# Interface mutations in a nanobody designed against a bacterial DUF3788 family protein

The nanobody covers a stretch of β-strands and adjoining loops on its target, a bacterial DUF3788 family protein. The strands expose tryptophan, tyrosine and aliphatic side chains, with acidic residues and lysines nearby.

Target sequence: MEDSKGVQLTDQSIYPDDSVLEKILGRSFGAYVDLLDLYKANGLHLEWRYYKDGGAWLCKLVKNKKTIVWMSAWIAYVEAAIYVPLRMLDALLELDITEETKNRIIETKNVGKSKPCIFKIKNKKSIKDFEKVMQFKINKK

Starting nanobody: QVQLVESGGGLVQPGRSLRLSCAASGYFYFIFYKAWYRQAPGKQRELVASISLDGIADYADSVKGRFTISRDNGKNTVYLQMNSLKPEDTAVYYCNVGVYDYWGQGTQVTVSS

This is the structural model for those sequences.
């Protein structure tokens, strides 16, 4: 299993402020800060909440009452997920993103009528394609 | 470490209703969508309904207007209300949570003509 430690932030009583997240993310905390700047630049509103059926604090990024990104914290990375309607998959795969990212998106199992686009954010390099997919999600109807 | 238990299936006449429940236990990671699938004998497993963490539901065309998916995030439970059942709805119904392949044993629904 790639993620032997599992999702973090499982204590409902401990709000995931920057101090908490820095300890979990370690060297990847800088990338998390870069994500926050990216979100602010795009008018996204960030909200961490504890979800009982998930057993963890999760973060959603909202624009115009639409959820754009879901984030969760893992040891040494943030997992950021963008759910794109399947009807938009062909357009999504025409983005100027790496073939590695396109292949990962294709291979990810669909959930209902959505294609999950999942990114493990560790550094600035891992944000490049994420940003393009995020902009695609923001600009679709 | 994750258990999904489907219940509420049975043998019913066409036009009747059933309500399926899926109780989840254990720890869930990335359970942003929950779904009901079904598999008839000799057929591929197909999506019936899905519901997002925000409560947005989608349905297969064959069940729109007859089936309703709902979730209780506080109880880690997802439901499928099945009205106006048809013989074509006969299948084993499975719940699924998130992007991971966590499946229960399923619950049999038989609609006899």
């Amino acid at each position: 299993m790639e993620d032997s430690k599992g999702v973090q932030l499982t204590d409902q009583s401990i709000y995931p402020d920057d101090s908490v997240l820095e300890k979990i993310l370690g060297r990847s905390f800088g990338a998390y800060v870069d994500l926050l700047d990216l979100y602010k630049a795009n008018g996204l509103h960030l909200e961490w909440r504890y979800y009982k059926d998930g057993g963890a604090w999760l973060c959603k990024l909202v624009k115009n009452k639409k959820t754009i990104v879901w984030m969760s914290a893992w040891i040494a990375y943030v997992e950021a997920a963008i759910y794109v309607p399947l009807r938009m998959l062909d357009a999504l795969l025409e983005l100027d993103i790496t073939e590695e990212t396109k292949n990962r998106i294709i291979e990810t199992k669909n959930v209902g009528k959505s294609k999950p686009c999942i990114f493990k954010i560790k550094n600035k390099k891992s944000i490049k394609d994420f940003e393009k997919v995020m902009q695609f999600k923001i600009n679709k109807k | 470490q994750v258990q999904l238990v489907e219940s509420g299936g049975g043998l019913v006449q066409p036009g009747r209703s059933l309500r399926l429940s899926c109780a989840a236990s254990g720890y869930f990671y990335f359970i942003f969508y929950k779904a009901w699938y079904r598999q008839a004998p000799g057929k591929q497993r197909e999506l019936v309904a899905s519901i997002s963490l925000d409560g947005i539901a989608d349905y297969a065309d064959s069940v729109k207007g007859r089936f309703t998916i709902s979730r209780d995030n506080g109880k880690n439970t997802v439901y499928l209300q099945m009205n106006s059942l048809k013989p074509e709805d006969t299948a084993v119904y499975y719940c699924n949570v998130g992007v991971y392949d966590y499946w229960g044993q399923g619950t049999q629904v038989t609609v006899s003509s």

All structures described here, and all gains, losses and unchanged outcomes, are computed rather than measured. Each mutant is built from and compared with the reference, the best design up to that point. Numbering is sequential along each chain, and all mutations are in the binder.

## 1. p.Asp101Gly

In the starting design, Asp101 of CDR3 forms a salt bridge with target Lys109. The glycine mutant ranks worse and is set aside. It cannot be placed reliably on the target, perhaps because glycine both removes the charge pair and loosens the loop.

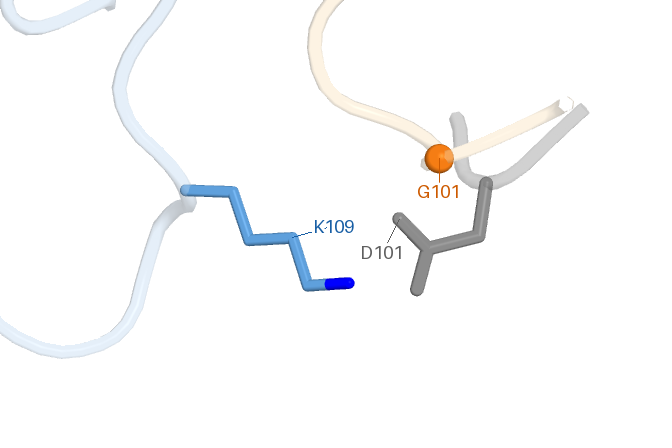
The p.Asp101Gly site and target Lys109, with the old side chain in gray, the new residue in orange and the target in blue. Only one of the repeated predictions is pictured each time, with dashes for its possible hydrogen bonds; the text goes by what most predictions agree on, which may be fewer bonds.

## 2. p.Asp58Trp

Asp58 in CDR2 rests against target Lys113. Computed binding goes down with tryptophan, so aspartate stays. No dependable binding geometry emerges; a small acid plausibly suits the neighboring lysine better than a bulky, neutral ring does.

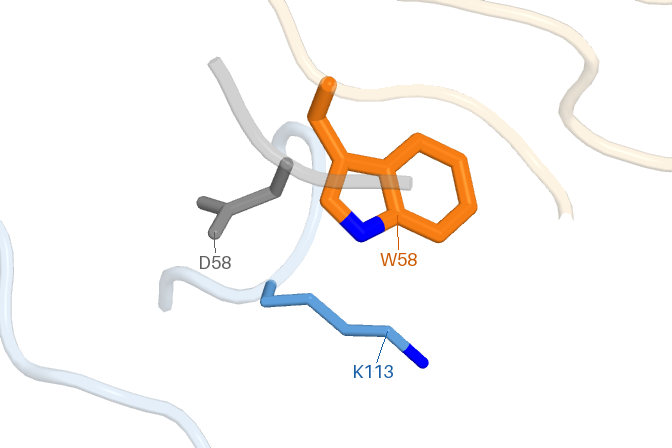
The p.Asp58Trp mutation beside target Lys113.

## 3. p.Tyr29Arg

Tyr29 in CDR1 lies against target Trp74. Arginine is expected to help, and this mutant becomes the reference. Arg29 keeps the tryptophan contact and adds salt bridges to target Asp3 and Glu79, while binder Phe28 gains contact with target Gly54 and Ala56. The benefit probably comes from a long side chain that can lie along an aromatic ring and still deliver positive charge to nearby acids.

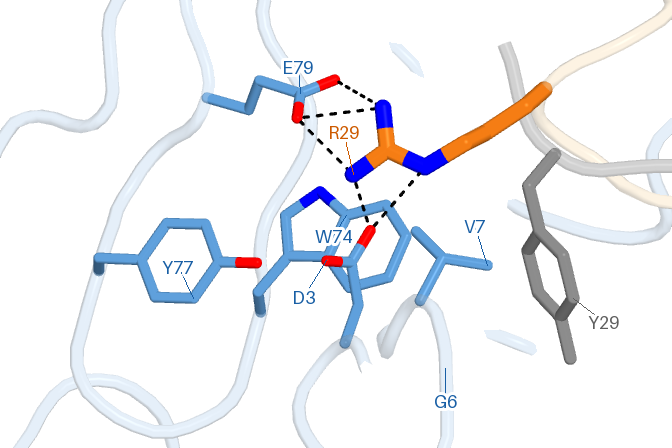
The p.Tyr29Arg mutation among target Asp3, Val7, Trp74, Tyr77 and Glu79.

## 4. p.Tyr33Phe

Tyr33 in CDR1 touches target Val111 and Gly112 and hydrogen-bonds to the Gly112 backbone. Phenylalanine ranks worse and is not kept. Phe33 retains only the Val111 contact, and binder Phe28 parts from target Trp74. The tyrosine hydroxyl appears to help secure the target loop in this reference.

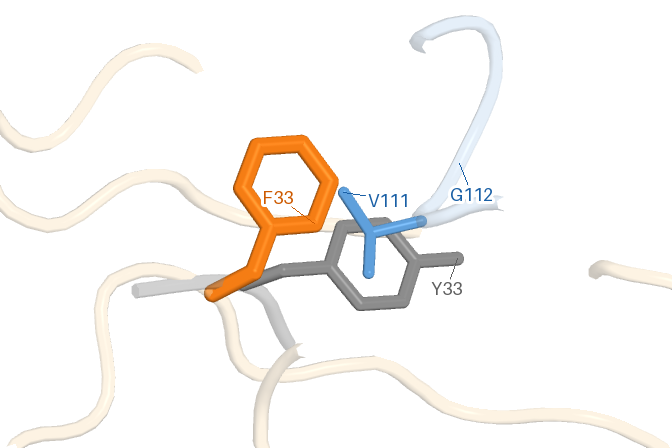
The p.Tyr33Phe mutation with target Val111 and Gly112.

## 5. p.Arg29His and p.Asp54Gly

Binder Arg29 contacts target Asp3, Glu79 and Trp74, while Asp54 in CDR2 hydrogen-bonds to target Thr67 and leans on Trp70. With histidine and glycine in their places, computed binding goes down sharply, and the reference stands. The mutant has no reliably modelled position. Loss of polar anchors in both loops is a likely cause, although the two effects cannot be separated.

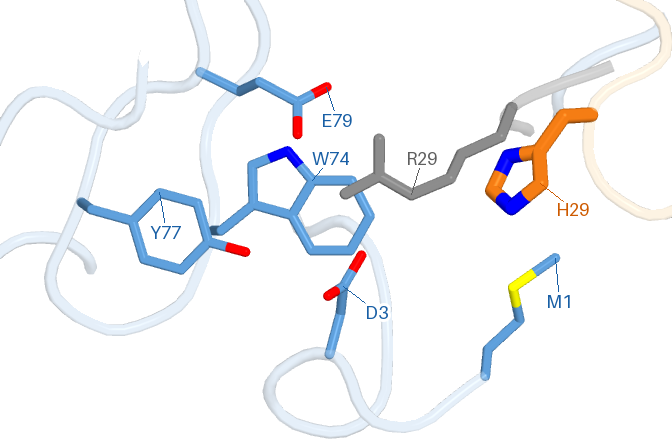
The p.Arg29His mutation, overlaid on the reference pose, near target Asp3, Trp74 and Glu79.

## 6. p.Phe30Trp and p.Ser50Gly

Phe30 in CDR1 only grazes target Met1, as Ser50 in CDR2 does target Gly112. The double mutant ranks about the same and is not adopted. Neither new residue contacts the target consistently, and framework Leu47 loses its contact with target Gly112. Both mutated positions seem peripheral in this arrangement.

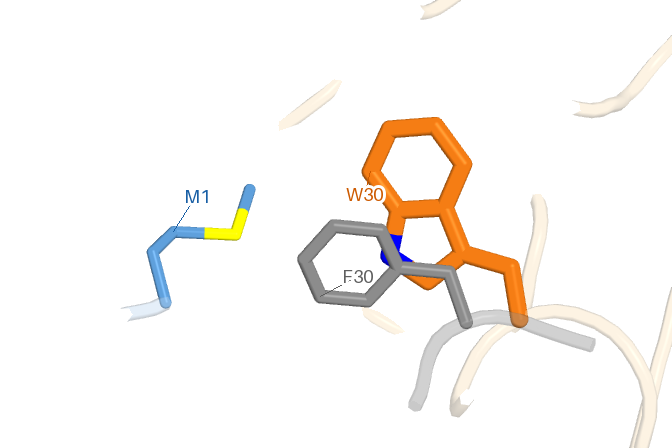
The p.Phe30Trp mutation with target Met1.

## 7. p.Tyr33Ile

Isoleucine replaces binder Tyr33, which still touches target Val111 and hydrogen-bonds to the Gly112 backbone. The mutation is expected to hurt considerably, so tyrosine remains. The modelled complex is too uncertain to assign contacts. Like phenylalanine, isoleucine lacks the hydroxyl on which this reference seems to depend, and it also has a shorter reach.

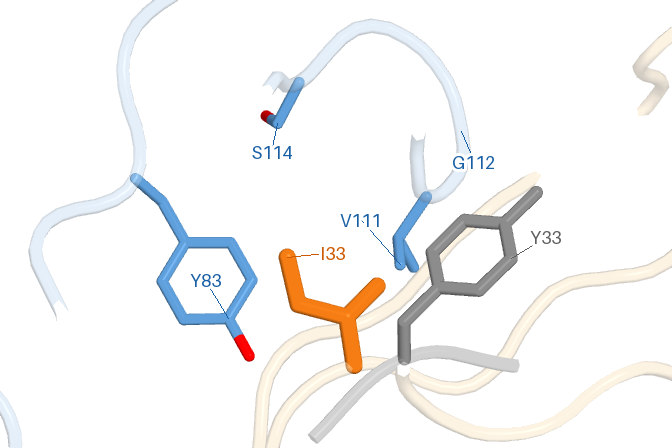
The p.Tyr33Ile mutation near target Tyr83, Val111, Gly112 and Ser114.

## 8. p.Phe28Thr and p.Phe32Ile

In CDR1, Phe28 covers target Val7, Gly54, Ala56, Leu58, Ser72 and Trp74, and Phe32 meets target Leu58, Trp70 and Tyr83. Computed binding goes up, and both mutations enter the reference.

Thr28 only brushes Val7, while Ile32 keeps Trp70 and Tyr83. Binder Phe30 takes over the contacts with Val7, Gly54 and Ala56, and binder Ile31 leaves target Asp53 and Gly54. The loop apparently rearranges to put a different phenylalanine on the same patch, though neither mutation can be credited alone.

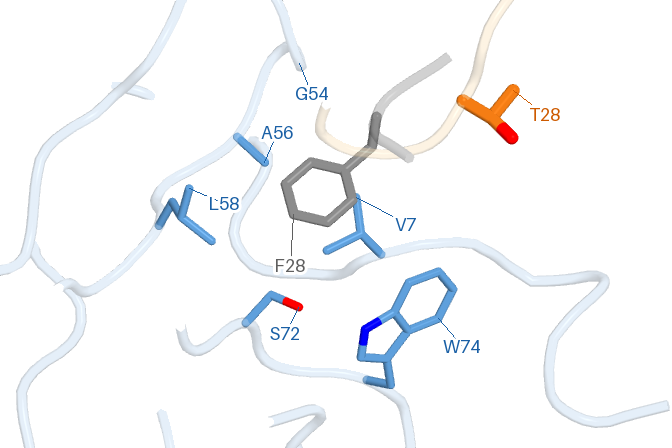
The p.Phe28Thr mutation with target Val7, Gly54, Ala56, Leu58, Ser72 and Trp74.

## 9. p.Tyr27Asn

Tyr27 in CDR1 hydrogen-bonds to target Asp53. Asparagine ranks worse, leaving the reference unchanged. Asn27 makes no lasting contact with the target, presumably because its amide cannot reach as far as the tyrosine hydroxyl.

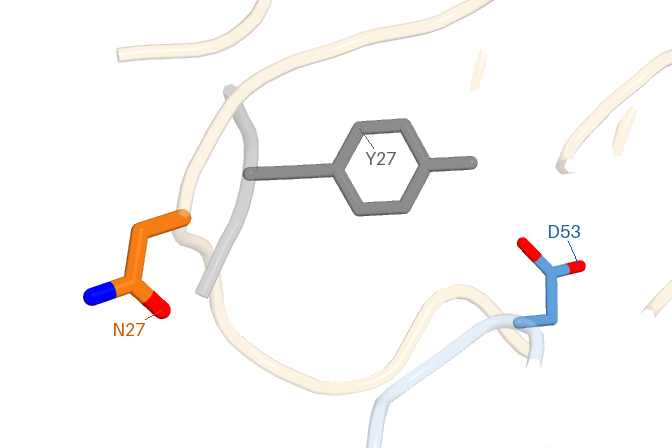
The p.Tyr27Asn mutation and target Asp53.

## 10. p.Arg29Tyr

Binder Arg29 now lies along target Trp74 and pairs with Glu79. Restoring the starting tyrosine is expected to hurt, and arginine is retained. Tyr29 touches target Val7 instead, binder Phe30 loses target Trp57, and framework Lys64 comes close to the like charge of target Lys113. The missing salt bridge is the simplest explanation.

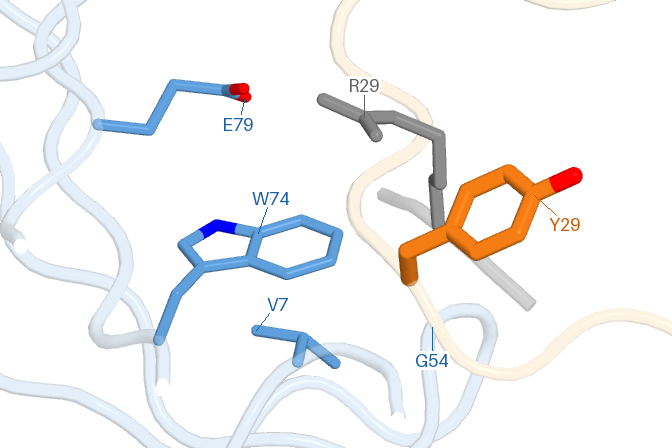
The p.Arg29Tyr mutation among target Val7, Gly54, Trp74 and Glu79.

## 11. p.Phe30Tyr and p.Ile32Phe

Binder Phe30 sits among target Val7, Tyr51, Gly54, Ala56, Trp57, Leu58 and Ser72, and binder Ile32 contacts target Trp70 and Tyr83. This mutant ranks far worse and is dropped.

Tyr30 leaves the patch for target Glu79, while Phe32 adds Leu58 to its contacts. Binder Arg29 gains a salt bridge to target Asp3 and a hydrogen bond to Tyr77, but also approaches the positive Lys120. A hydroxyl in a largely nonpolar site, a larger residue at position 32, or both may displace the loop.

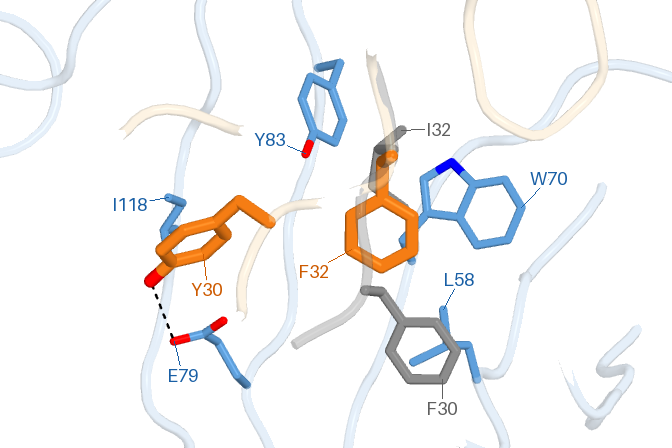
The p.Phe30Tyr and p.Ile32Phe mutations, with the old binder overlaid on the new pose, near target Leu58, Trp70, Glu79, Tyr83 and Ile118.

## 12. p.Arg29Asn

Asparagine replaces binder Arg29, the partner of target Trp74 and Glu79. Computed binding goes down, and the mutation is discarded. Asn29 still touches Trp74 but forms no salt bridge. Binder Phe30 loses target Val7, Gly54 and Ala56, while binder Ile31 moves onto target Asp53, Gly54 and Leu58. This suggests that the charge pair also helps position CDR1.

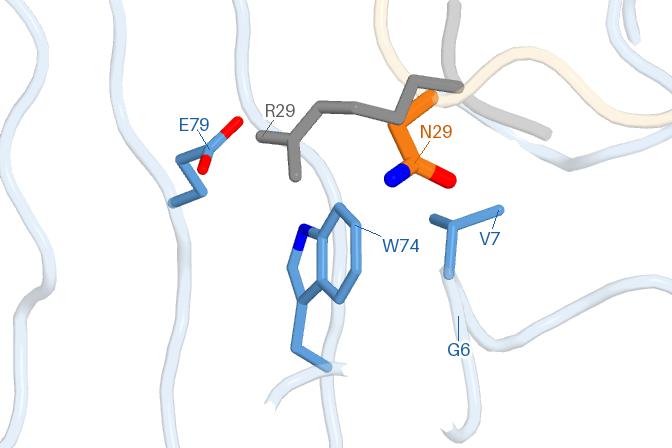
The p.Arg29Asn mutation with target Gly6, Val7, Trp74 and Glu79.

## 13. p.Arg29Tyr and p.Ile32Glu

In the reference, Arg29 engages target Trp74 and Glu79, and Ile32 rests on target Trp70 and Tyr83. Together the mutations are expected to hurt severely, and neither is kept. No trustworthy placement is obtained. Since p.Arg29Tyr alone costs less in mutant 10, glutamate probably adds a penalty by bringing charge against the aromatic surface.

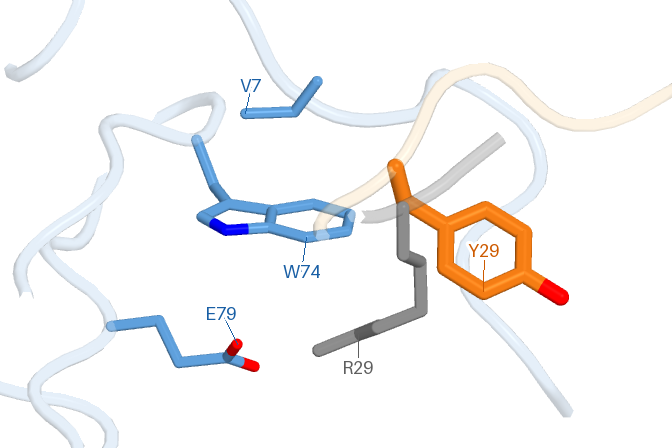
The p.Arg29Tyr mutation beside target Val7, Trp74 and Glu79.

## 14. p.Ile32Tyr

Binder Ile32, in contact with target Trp70 and Tyr83, becomes tyrosine. The mutant ranks far worse, so isoleucine stays. Tyr32 touches the same residues and also target Leu58, so the contacts alone do not explain the drop. Taken with mutants 8 and 11, the result suggests that a compact aliphatic side chain fits here better than a ring.

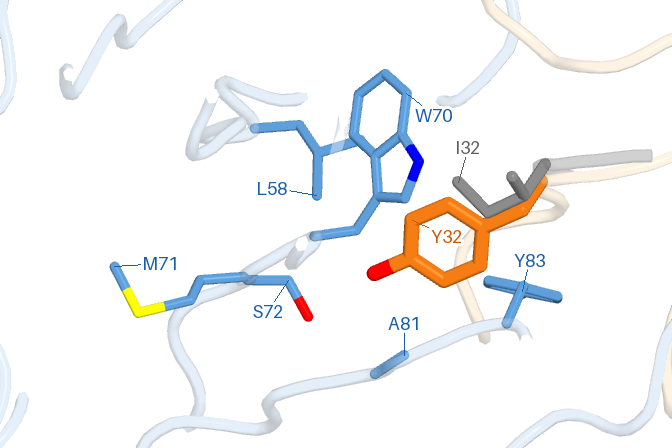
The p.Ile32Tyr mutation among target Leu58, Trp70, Ser72 and Tyr83.

## 15. p.Tyr33Ile

In the current reference, Tyr33 contacts target Tyr83 and Val111. With isoleucine, computed binding goes up markedly, and the mutant becomes the reference.

Ile33 keeps both contacts. New backbone-to-backbone hydrogen bonds join binder Thr28 to target Val7 and binder Val99 to target Lys109. Framework Tyr37 gains a hydrogen bond to the target Gly112 backbone, while the backbone of binder Tyr59 loses its bond to target Lys113.

The same mutation ranks far worse in mutant 7, before p.Phe28Thr and p.Phe32Ile. With those in place, Tyr33 no longer bonds to Gly112, so its hydroxyl is probably dispensable, and a smaller side chain may let the binder settle closer.

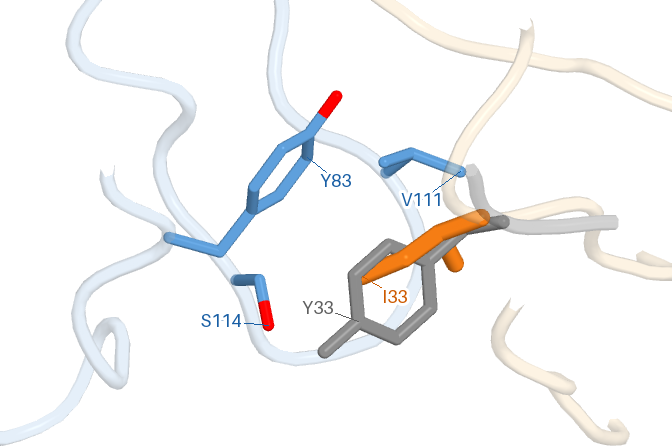
The p.Tyr33Ile mutation with target Tyr83, Val111 and Ser114.

## Final design

Mutant 15 is the best design overall. It carries p.Phe28Thr, p.Tyr29Arg, p.Phe32Ile and p.Tyr33Ile, all in CDR1. It ranks far better than the starting nanobody, and its interface is predicted with confidence.

Final sequence: QVQLVESGGGLVQPGRSLRLSCAASGYTRFIIIKAWYRQAPGKQRELVASISLDGIADYADSVKGRFTISRDNGKNTVYLQMNSLKPEDTAVYYCNVGVYDYWGQGTQVTVSS

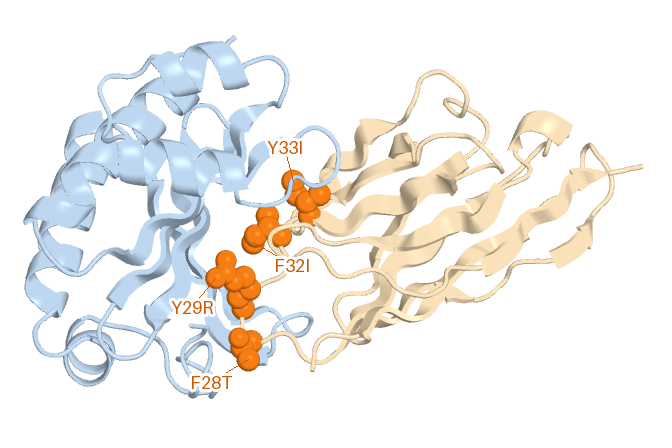
The final complex, with the target in pale blue, the binder in pale orange and side chains that differ from the start as orange spheres.

## What the target favors in a binder

The predictions favor a CDR1 with arginine at position 29, spanning target Trp74 and Glu79, and phenylalanine at 30, covering the patch around target Val7, Ala56 and Leu58. They favor isoleucine at 32 against target Trp70 and Tyr83. Isoleucine at 33, against target Tyr83 and Val111, is preferred only in the background containing Thr28 and Ile32.

Polar contacts surround this core. In the final model, binder Lys34 and Arg71 pair with target Asp53, and binder Asp54, Asp58 and Asp101 meet target Lys60, Lys113 and Lys109, respectively. Of these binder residues, only Asp58 and Asp101 are mutated singly, and both outrank their replacements, as does Tyr27.

The predictions disfavor losing the positive charge at 29, placing a ring or probably an acid at 32, and changes that draw Phe30 off its patch. They also disfavor removing the Tyr33 hydroxyl while it bonds to the target, although a rejected mutation can merit retesting once neighboring residues change.